Engineer: This site on a YbaK/EbsC family protein has aromatic and aliphatic side chains bordered by charged ones, so a binder must displace water from a chemically mixed surface.

The target sequence is: MIAGYAGTRTKTLLLNNSNKTEYYLVVMSDNVRLDLKKFQSTVQSTRLSMASPERLKIKLGVTPGSVSIFGLLNNVDHDVHVYFDEQIVSTETLVFHPNDNTQTWFIKTGDVMKFVQEMGFEPNVVAL

The starting minibinder, 73 residues long, is: MKMKEFKKKLEEHFTLSKKSLKEMKELADKEVKDVLLIPGPGGRYALLISVGGEARIFVARLKKNGEAEKVLQ

In silico complex, binder last:
Amino acid sequence: MIAGYAGTRTKTLLLNNSNKTEYYLVVMSDNVRLDLKKFQSTVQSTRLSMASPERLKIKLGVTPGSVSIFGLLNNVDHDVHVYFDEQIVSTETLVFHPNDNTQTWFIKTGDVMKFVQEMGFEPNVVAL
Amino acid sequence: MKMKEFKKKLEEHFTLSKKSLKEMKELADKEVKDVLLIPGPGGRYALLISVGGEARIFVARLKKNGEAEKVLQ
Repeated sequence: MIAGYAGTRTKTLLLNNSNKTEYYLVVMSDNVRLDLKKFQSTVQSTRLSMASPERLKIKLGVTPGSVSIFGLLNNVDHDVHVYFDEQIVSTETLVFHPNDNTQTWFIKTGDVMKFVQEMGFEPNVVAL
Repeated sequence: MKMKEFKKKLEEHFTLSKKSLKEMKELADKEVKDVLLIPGPGGRYALLISVGGEARIFVARLKKNGEAEKVLQ
């Protein structure tokens, strides 16, 4: 436990199905690798792959180093399905780097969830 | 600067939701340490504000005559 705060470092990935009609934004612990086959089974999707830089720009207005839930501001088609790893949701505070500098933001998990809802998306929680 | 004063700066340039204004009012006497403005389409913004030792997220819309960068001055 660091200095009275329990902040969980996160990473955010955008996935798409092969015909690019469905997108999945996955927020998870920074120190864990996403098992794509397990995730596909969990959400009952066909084959998924990492979104290209072009898709990231079109769907979230971001570059590969800057993917975050704040990109949802730019998802005007509302074709991104948002998923949080239950392991990070159980912690009170999540750690984000929302821009391309080294600033670190500690944000309450509840506020992150409320933001996702405020943008018009369901914040799904699953075991990853 | 105190959130109370910062809220006034924000209101010169942004329209804030009733919920956001209520939350800012509750934080009125807390110091604002950092602000990050995250622009979206149609003048919509996410505002990350470090206030009272906590980061808070607000959603706002830039006014027609608003100048987002002026709140950082």

How do they meet?

Analyst: All structures and binding effects here are predicted by computation, not measured at the bench. The binder presents three strands. Its L36 and I38 on strand 2 and L48 on strand 3 cover a patch that includes target F70, L73, P98 and W105. On strand 4, binder I57 and V59 lie against target F115, while binder E54 and R56 form salt bridges with target K108 and D111, respectively.

Engineer: With that as the working design, what do the binder mutations L36F/L48H do?

Analyst: Predicted binding is greatly reduced. Both leucines originally rest against target P98 and W105, and the mutant cannot be placed reliably, so its contacts are unknown. A bulkier ring at 36 or a polar one at 48 may fit this patch poorly.

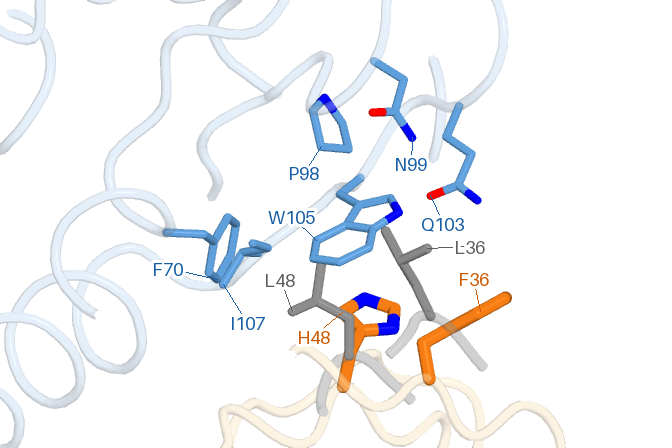
L36F/L48H near target F70, P98 and W105, with old side chains gray, new ones orange and target residues blue. Dashes in these pictures mark polar contacts in a single prediction; some don't hold up in repeat predictions, and the text doesn't count them.

Engineer: What about L36M/I49E?

Analyst: This design is less likely to bind, by the model. Methionine keeps target P98 and W105 but loses N99, and binder R44 and S50 lose contacts too. Position 49 on strand 3 only grazes the target either way, so any cost of its new charge may arise within the binder's fold.

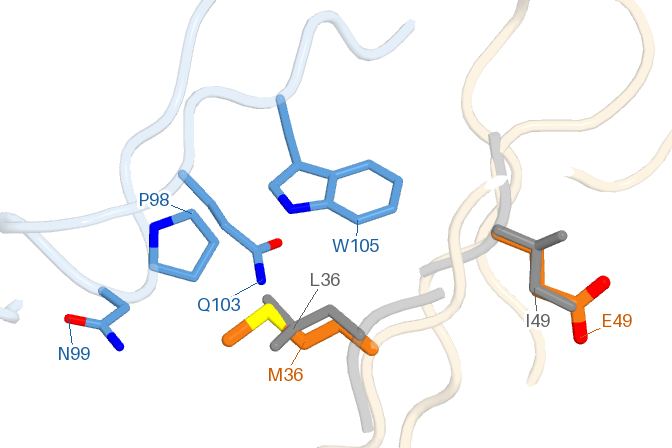
L36M/I49E beside target P98, N99 and W105.

Engineer: And G53W/E54D?

Analyst: Predicted binding is essentially unchanged. The loop tryptophan reaches target Y5, aspartate preserves the salt bridge to target K108, and binder A55 gains a backbone hydrogen bond with target F106. The added contacts bring no clear benefit, so the starting sequence stays.

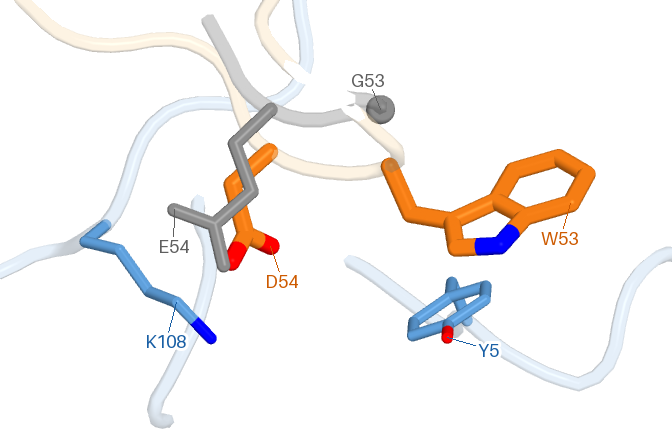
G53W/E54D with target Y5 and K108.

Engineer: How does K19T, in helix 2, fare?

Analyst: It is expected to make little difference. Both side chains only skim target E118. A few polar contacts appear nearby, but binder R56 also sits near the like charge of target K114.

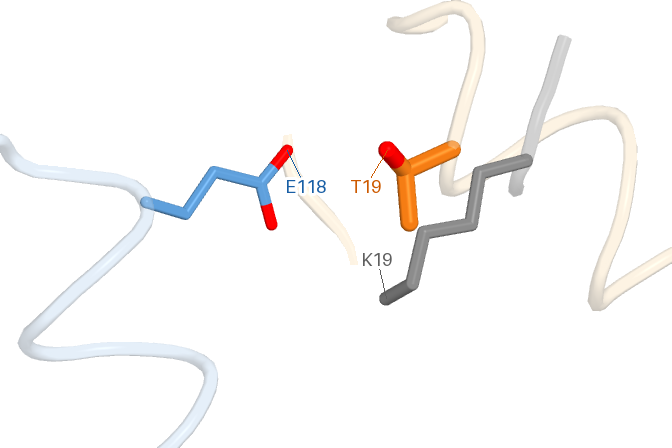
K19T near target E118.

Engineer: What happens with P41A on strand 2?

Analyst: Predicted binding is greatly improved, and this becomes the working design. Proline simply leans on target N74, whereas the alanine backbone hydrogen bonds to N74 and to the backbone of target L73. Proline lacks an amide hydrogen and restricts the chain's shape, so replacing it plausibly frees the strand to pair with the target. Binder A46 also gains contact with target F70.

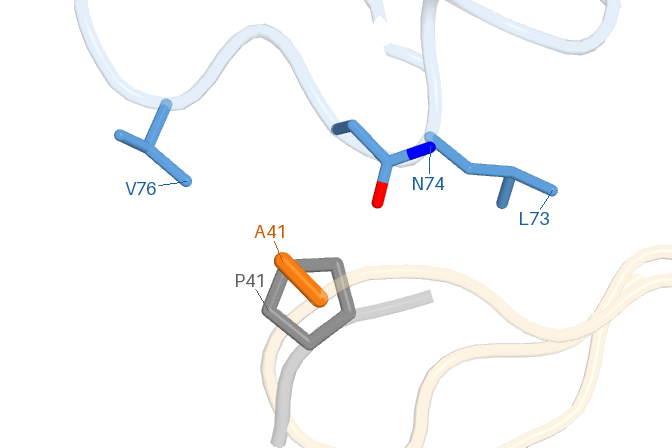
P41A beside target L73, N74 and V76.

Engineer: On that background, what does K19T/A55L do?

Analyst: The pair is expected to help, and both mutations carry forward. On strand 4, leucine spans target W105 and I107, where alanine reaches only W105. Threonine adds a hydrogen bond to target E118. The earlier neutral result for K19T suggests that the extra nonpolar packing matters more, but that comparison lacks P41A, so the credit is uncertain.

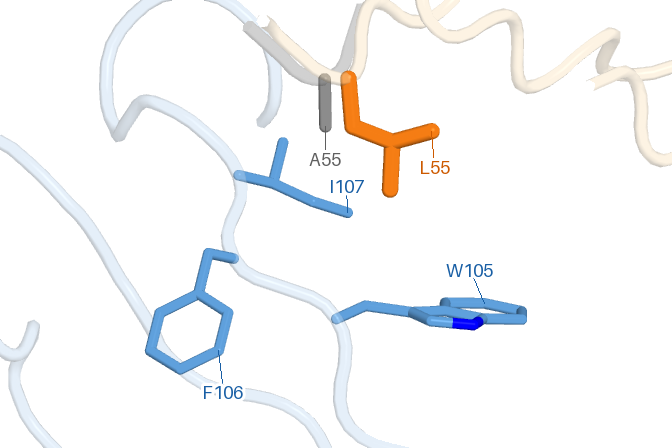
A55L with target W105, F106 and I107.

Engineer: What about E67N?

Analyst: Predicted binding stays about level. This loop position has no lasting contact with the target as either residue, and the mutation is not kept.

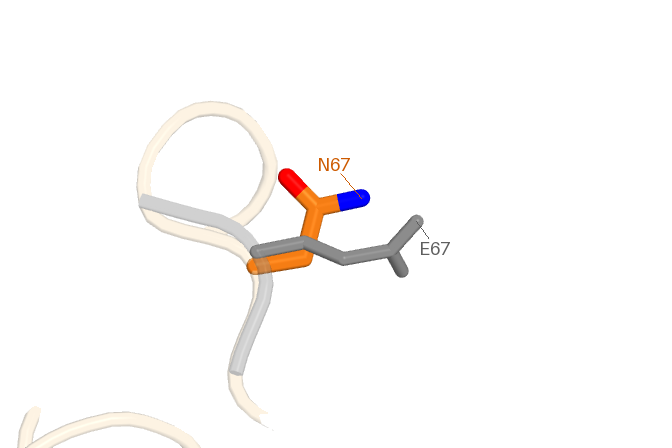
E67N, with no target residue close enough to draw.

Engineer: And Y45L/V59A?

Analyst: Together they are expected to hurt. Valine touches target F115, E118 and M119, while alanine retains only F115, and binder T19 loses its hold on E118. Position 45 hardly meets target L73 before or after. Thinner coverage of the target helix is a reasonable explanation, though losing the tyrosine could also affect the binder's fold.

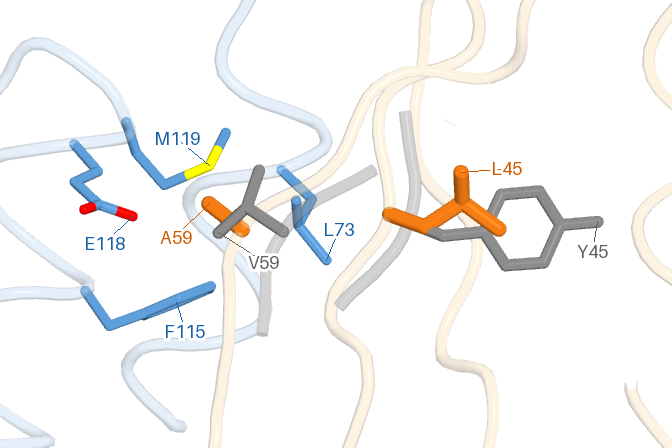
Y45L/V59A near target L73, F115, E118 and M119.

Engineer: How does L55F/I57V compare?

Analyst: It is about as likely to bind as the working design, by the model, and is set aside. Both positions lose their packing against target I107, while gaining backbone hydrogen bonds to target F106, K108 and D111. The gains and losses may cancel.

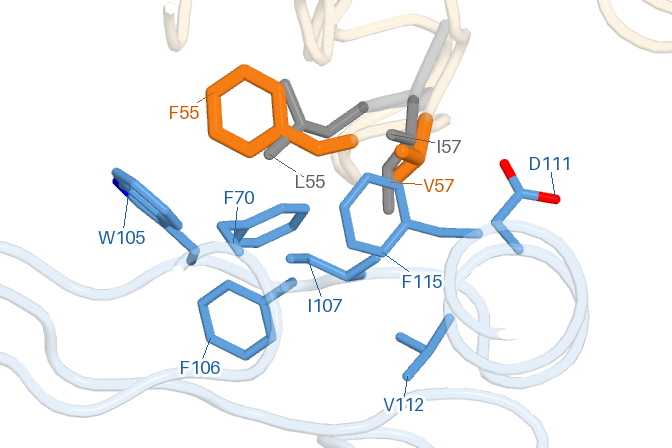
L55F/I57V among target F70, W105, I107 and F115.

Engineer: What does E23T do in helix 2?

Analyst: Predicted binding is about the same. Glutamate forms a salt bridge with target K114 but also lies near the negative target D111. Threonine makes no stable contact, so it probably removes an attraction and a repulsion together.

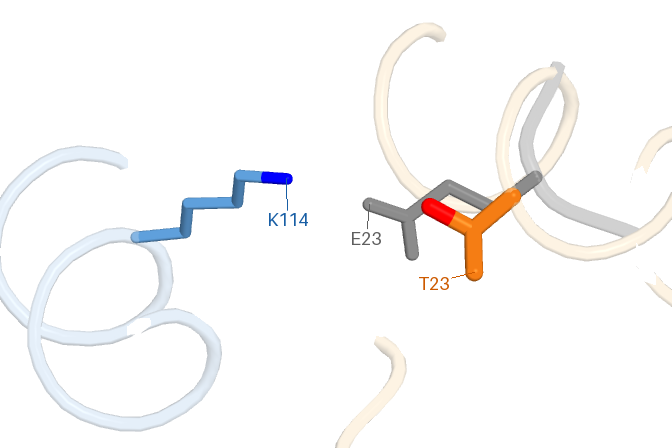
E23T near target K114.

Engineer: And E23S instead?

Analyst: Again, no real change is predicted. Serine only brushes target K114, supporting the idea that this salt bridge offers little net benefit. The working design keeps its glutamate.

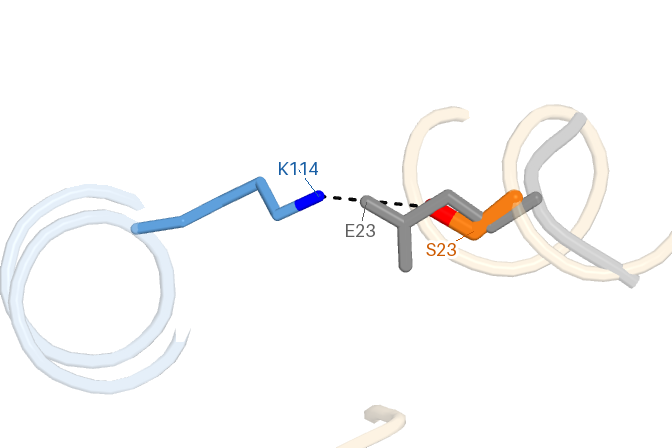
E23S near target K114.

Engineer: What about E23T/E54I?

Analyst: Predicted binding is improved, and both mutations join the working design. Position 54 trades its salt bridge for packing against target Y5, F106, I107 and K108, and neighbouring binder L55 forms backbone hydrogen bonds with F106 and K108. Since E23T alone is neutral, E54I is the likely cause. Isoleucine is nonpolar and favors strand geometry, so it may both cover this surface and align the backbone.

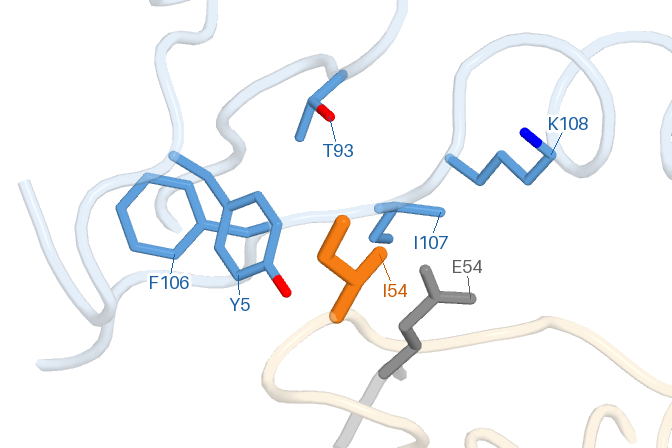
E54I with target Y5, F106, I107 and K108.

Engineer: From there, what does I38L/L48K do?

Analyst: The design is far less likely to bind, by the model. Position 38 loses target L73, and binder positions 48 and 46 both lose target F70. Burying a lysine charge among aromatic rings is probably costly, although leucine's different branching at 38 may contribute.

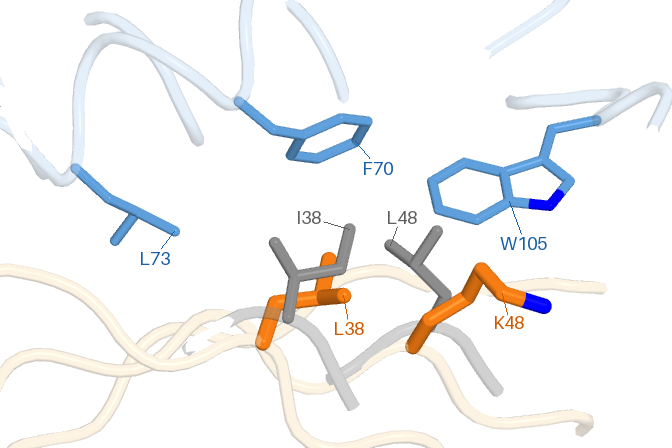
I38L/L48K beside target F70, L73 and W105.

Engineer: How about R56Y?

Analyst: Predicted binding is reduced. Arginine lies along target K108 and D111 and forms a salt bridge with D111, whereas tyrosine scarcely reaches either. Binder I54 and L55 also lose some packing. As a single mutation, this suggests that the long, positive side chain helps seat strand 4.

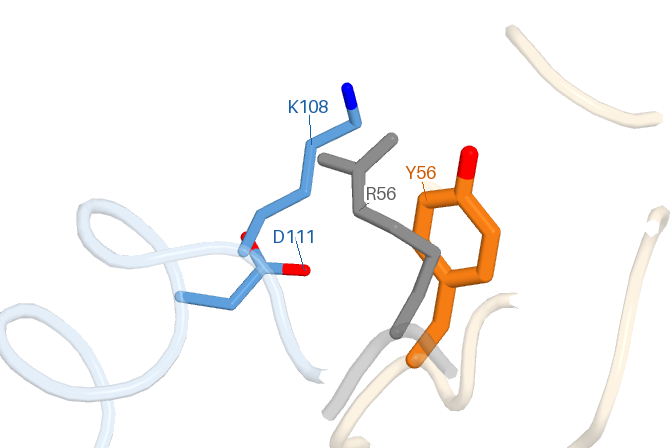
R56Y with target K108 and D111.

Engineer: And A41I/L55P?

Analyst: That combination is expected to hurt. Isoleucine preserves the backbone bonds at 41 and adds contact with target N74 and V76. Proline at 55 loses target I107 and both backbone bonds to target F106 and K108. Interrupted strand pairing is the likelier cause, though neither mutation is seen alone.

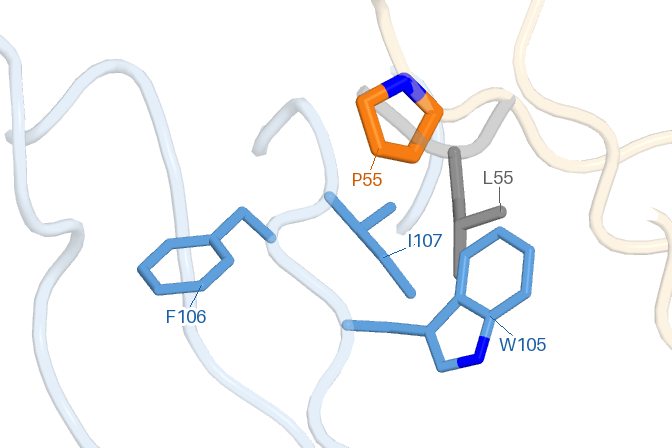
L55P beside target W105, F106 and I107.

Engineer: What follows from S17P/I54Q?

Analyst: Predicted binding falls sharply. Binder loop position 17 gives up its hydrogen bond to target E118. Glutamine at 54 retains almost none of isoleucine's packing, and binder L55 loses its backbone pairing. This fits a role for nonpolar packing at 54, but the proline may share the blame.

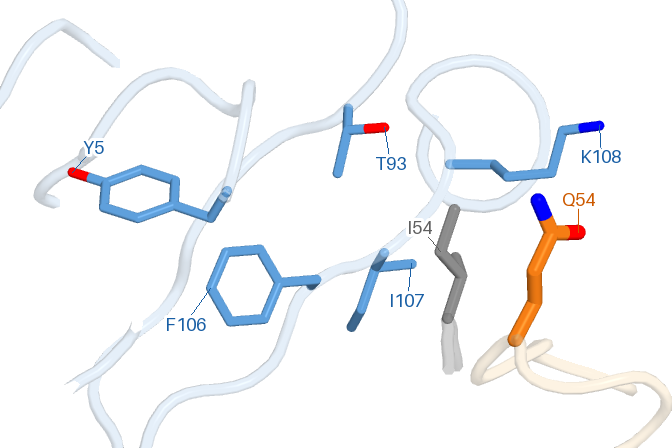
I54Q near target Y5, F106, I107 and K108.

Engineer: What about A46Q/I54P?

Analyst: The model makes binding much less likely. Proline keeps isoleucine's partners and adds target T93, while glutamine on strand 3 adds target F115. Elsewhere, however, binder I38 loses target F70 and L73, and binder A41 loses its bond to target N74. A larger polar residue at 46 may wedge that region apart, or proline may distort strand 4.

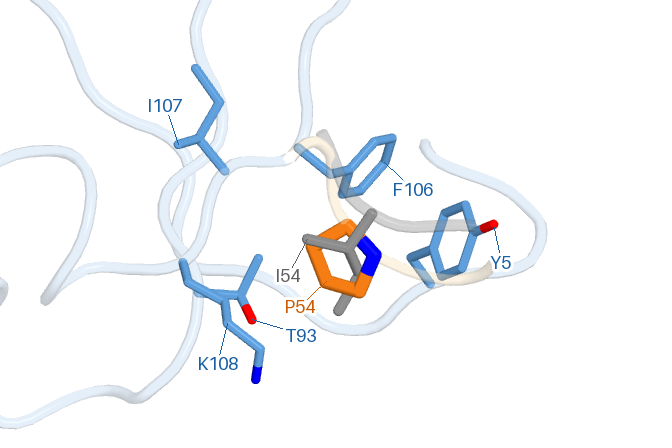
I54P with target Y5, T93, F106 and K108.

Engineer: How does I38M/R56Q fare?

Analyst: It is expected to hurt badly. Methionine loses target L73, and glutamine forfeits the salt bridge to target D111. Backbone bonds from binder L55 and I57 to target K108 and D111 also disappear. Two separate parts of the interface seem to loosen, and their shares cannot be separated.

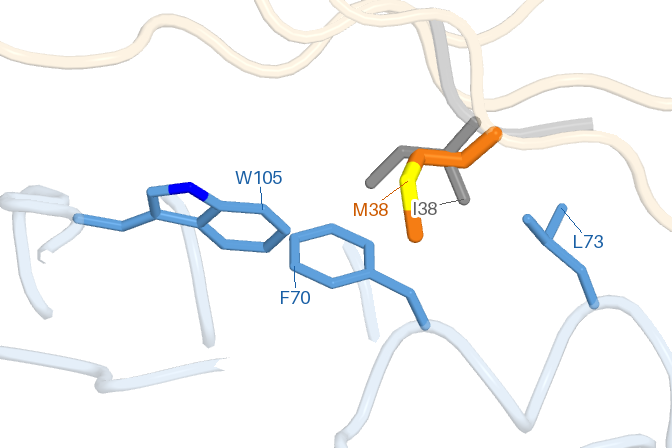
I38M beside target F70, L73 and W105.

Engineer: And A41T?

Analyst: Predicted binding is effectively unchanged, so alanine stays. Threonine keeps both backbone bonds, adds a hydrogen bond to the target L73 backbone and touches target N74 and V76. Those additions bring no evident gain, suggesting that an available backbone matters most here.

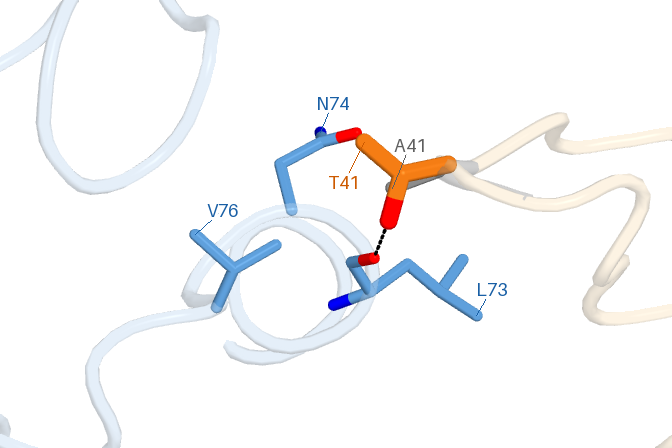
A41T with target L73, N74 and V76.

Engineer: Which design is best overall?

Analyst: The one carrying K19T/E23T/P41A/E54I/A55L. Its predicted binding is greatly improved over the start, and its interface is modelled with confidence.

Its sequence is: MKMKEFKKKLEEHFTLSKTSLKTMKELADKEVKDVLLIPGAGGRYALLISVGGILRIFVARLKKNGEAEKVLQ

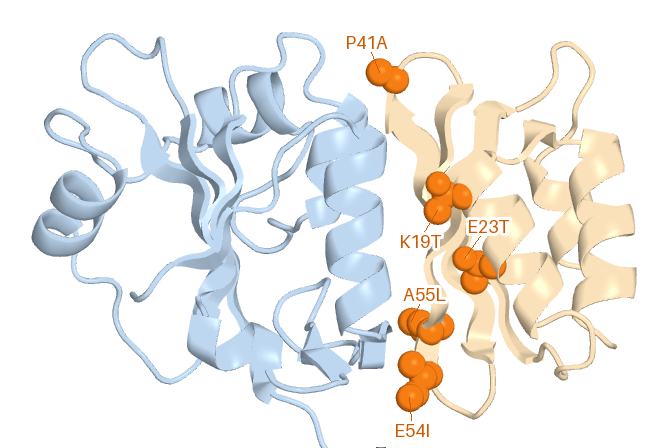
The final complex, with the target pale blue, the binder pale orange and side chains that differ from the start as orange spheres.

Engineer: What does this target want from a binder?

Analyst: The predictions favor a nonpolar sheet face secured by backbone hydrogen bonds in two places. One is binder position 41, where alanine or threonine bonds with target L73 and N74. The other is strand 4, where binder L55 pairs with target F106 and K108, helped by isoleucine at 54. Between them, binder I38 and L48 cover target F70, L73 and W105, with a small alanine at 46. Binder I57 and V59 supply branched nonpolar contact with target F115, and arginine at 56 supplies the positive partner for target D111.

Binder positions 23 and 67 appear tolerant of the polar replacements tried. The predictions disfavor proline at 41 and losing the arginine at 56. With less certainty, because the mutations come in pairs, they also argue against proline at 54 or 55, glutamine at 54, polar or charged residues at 46 and 48, reshaping I38 and shortening V59.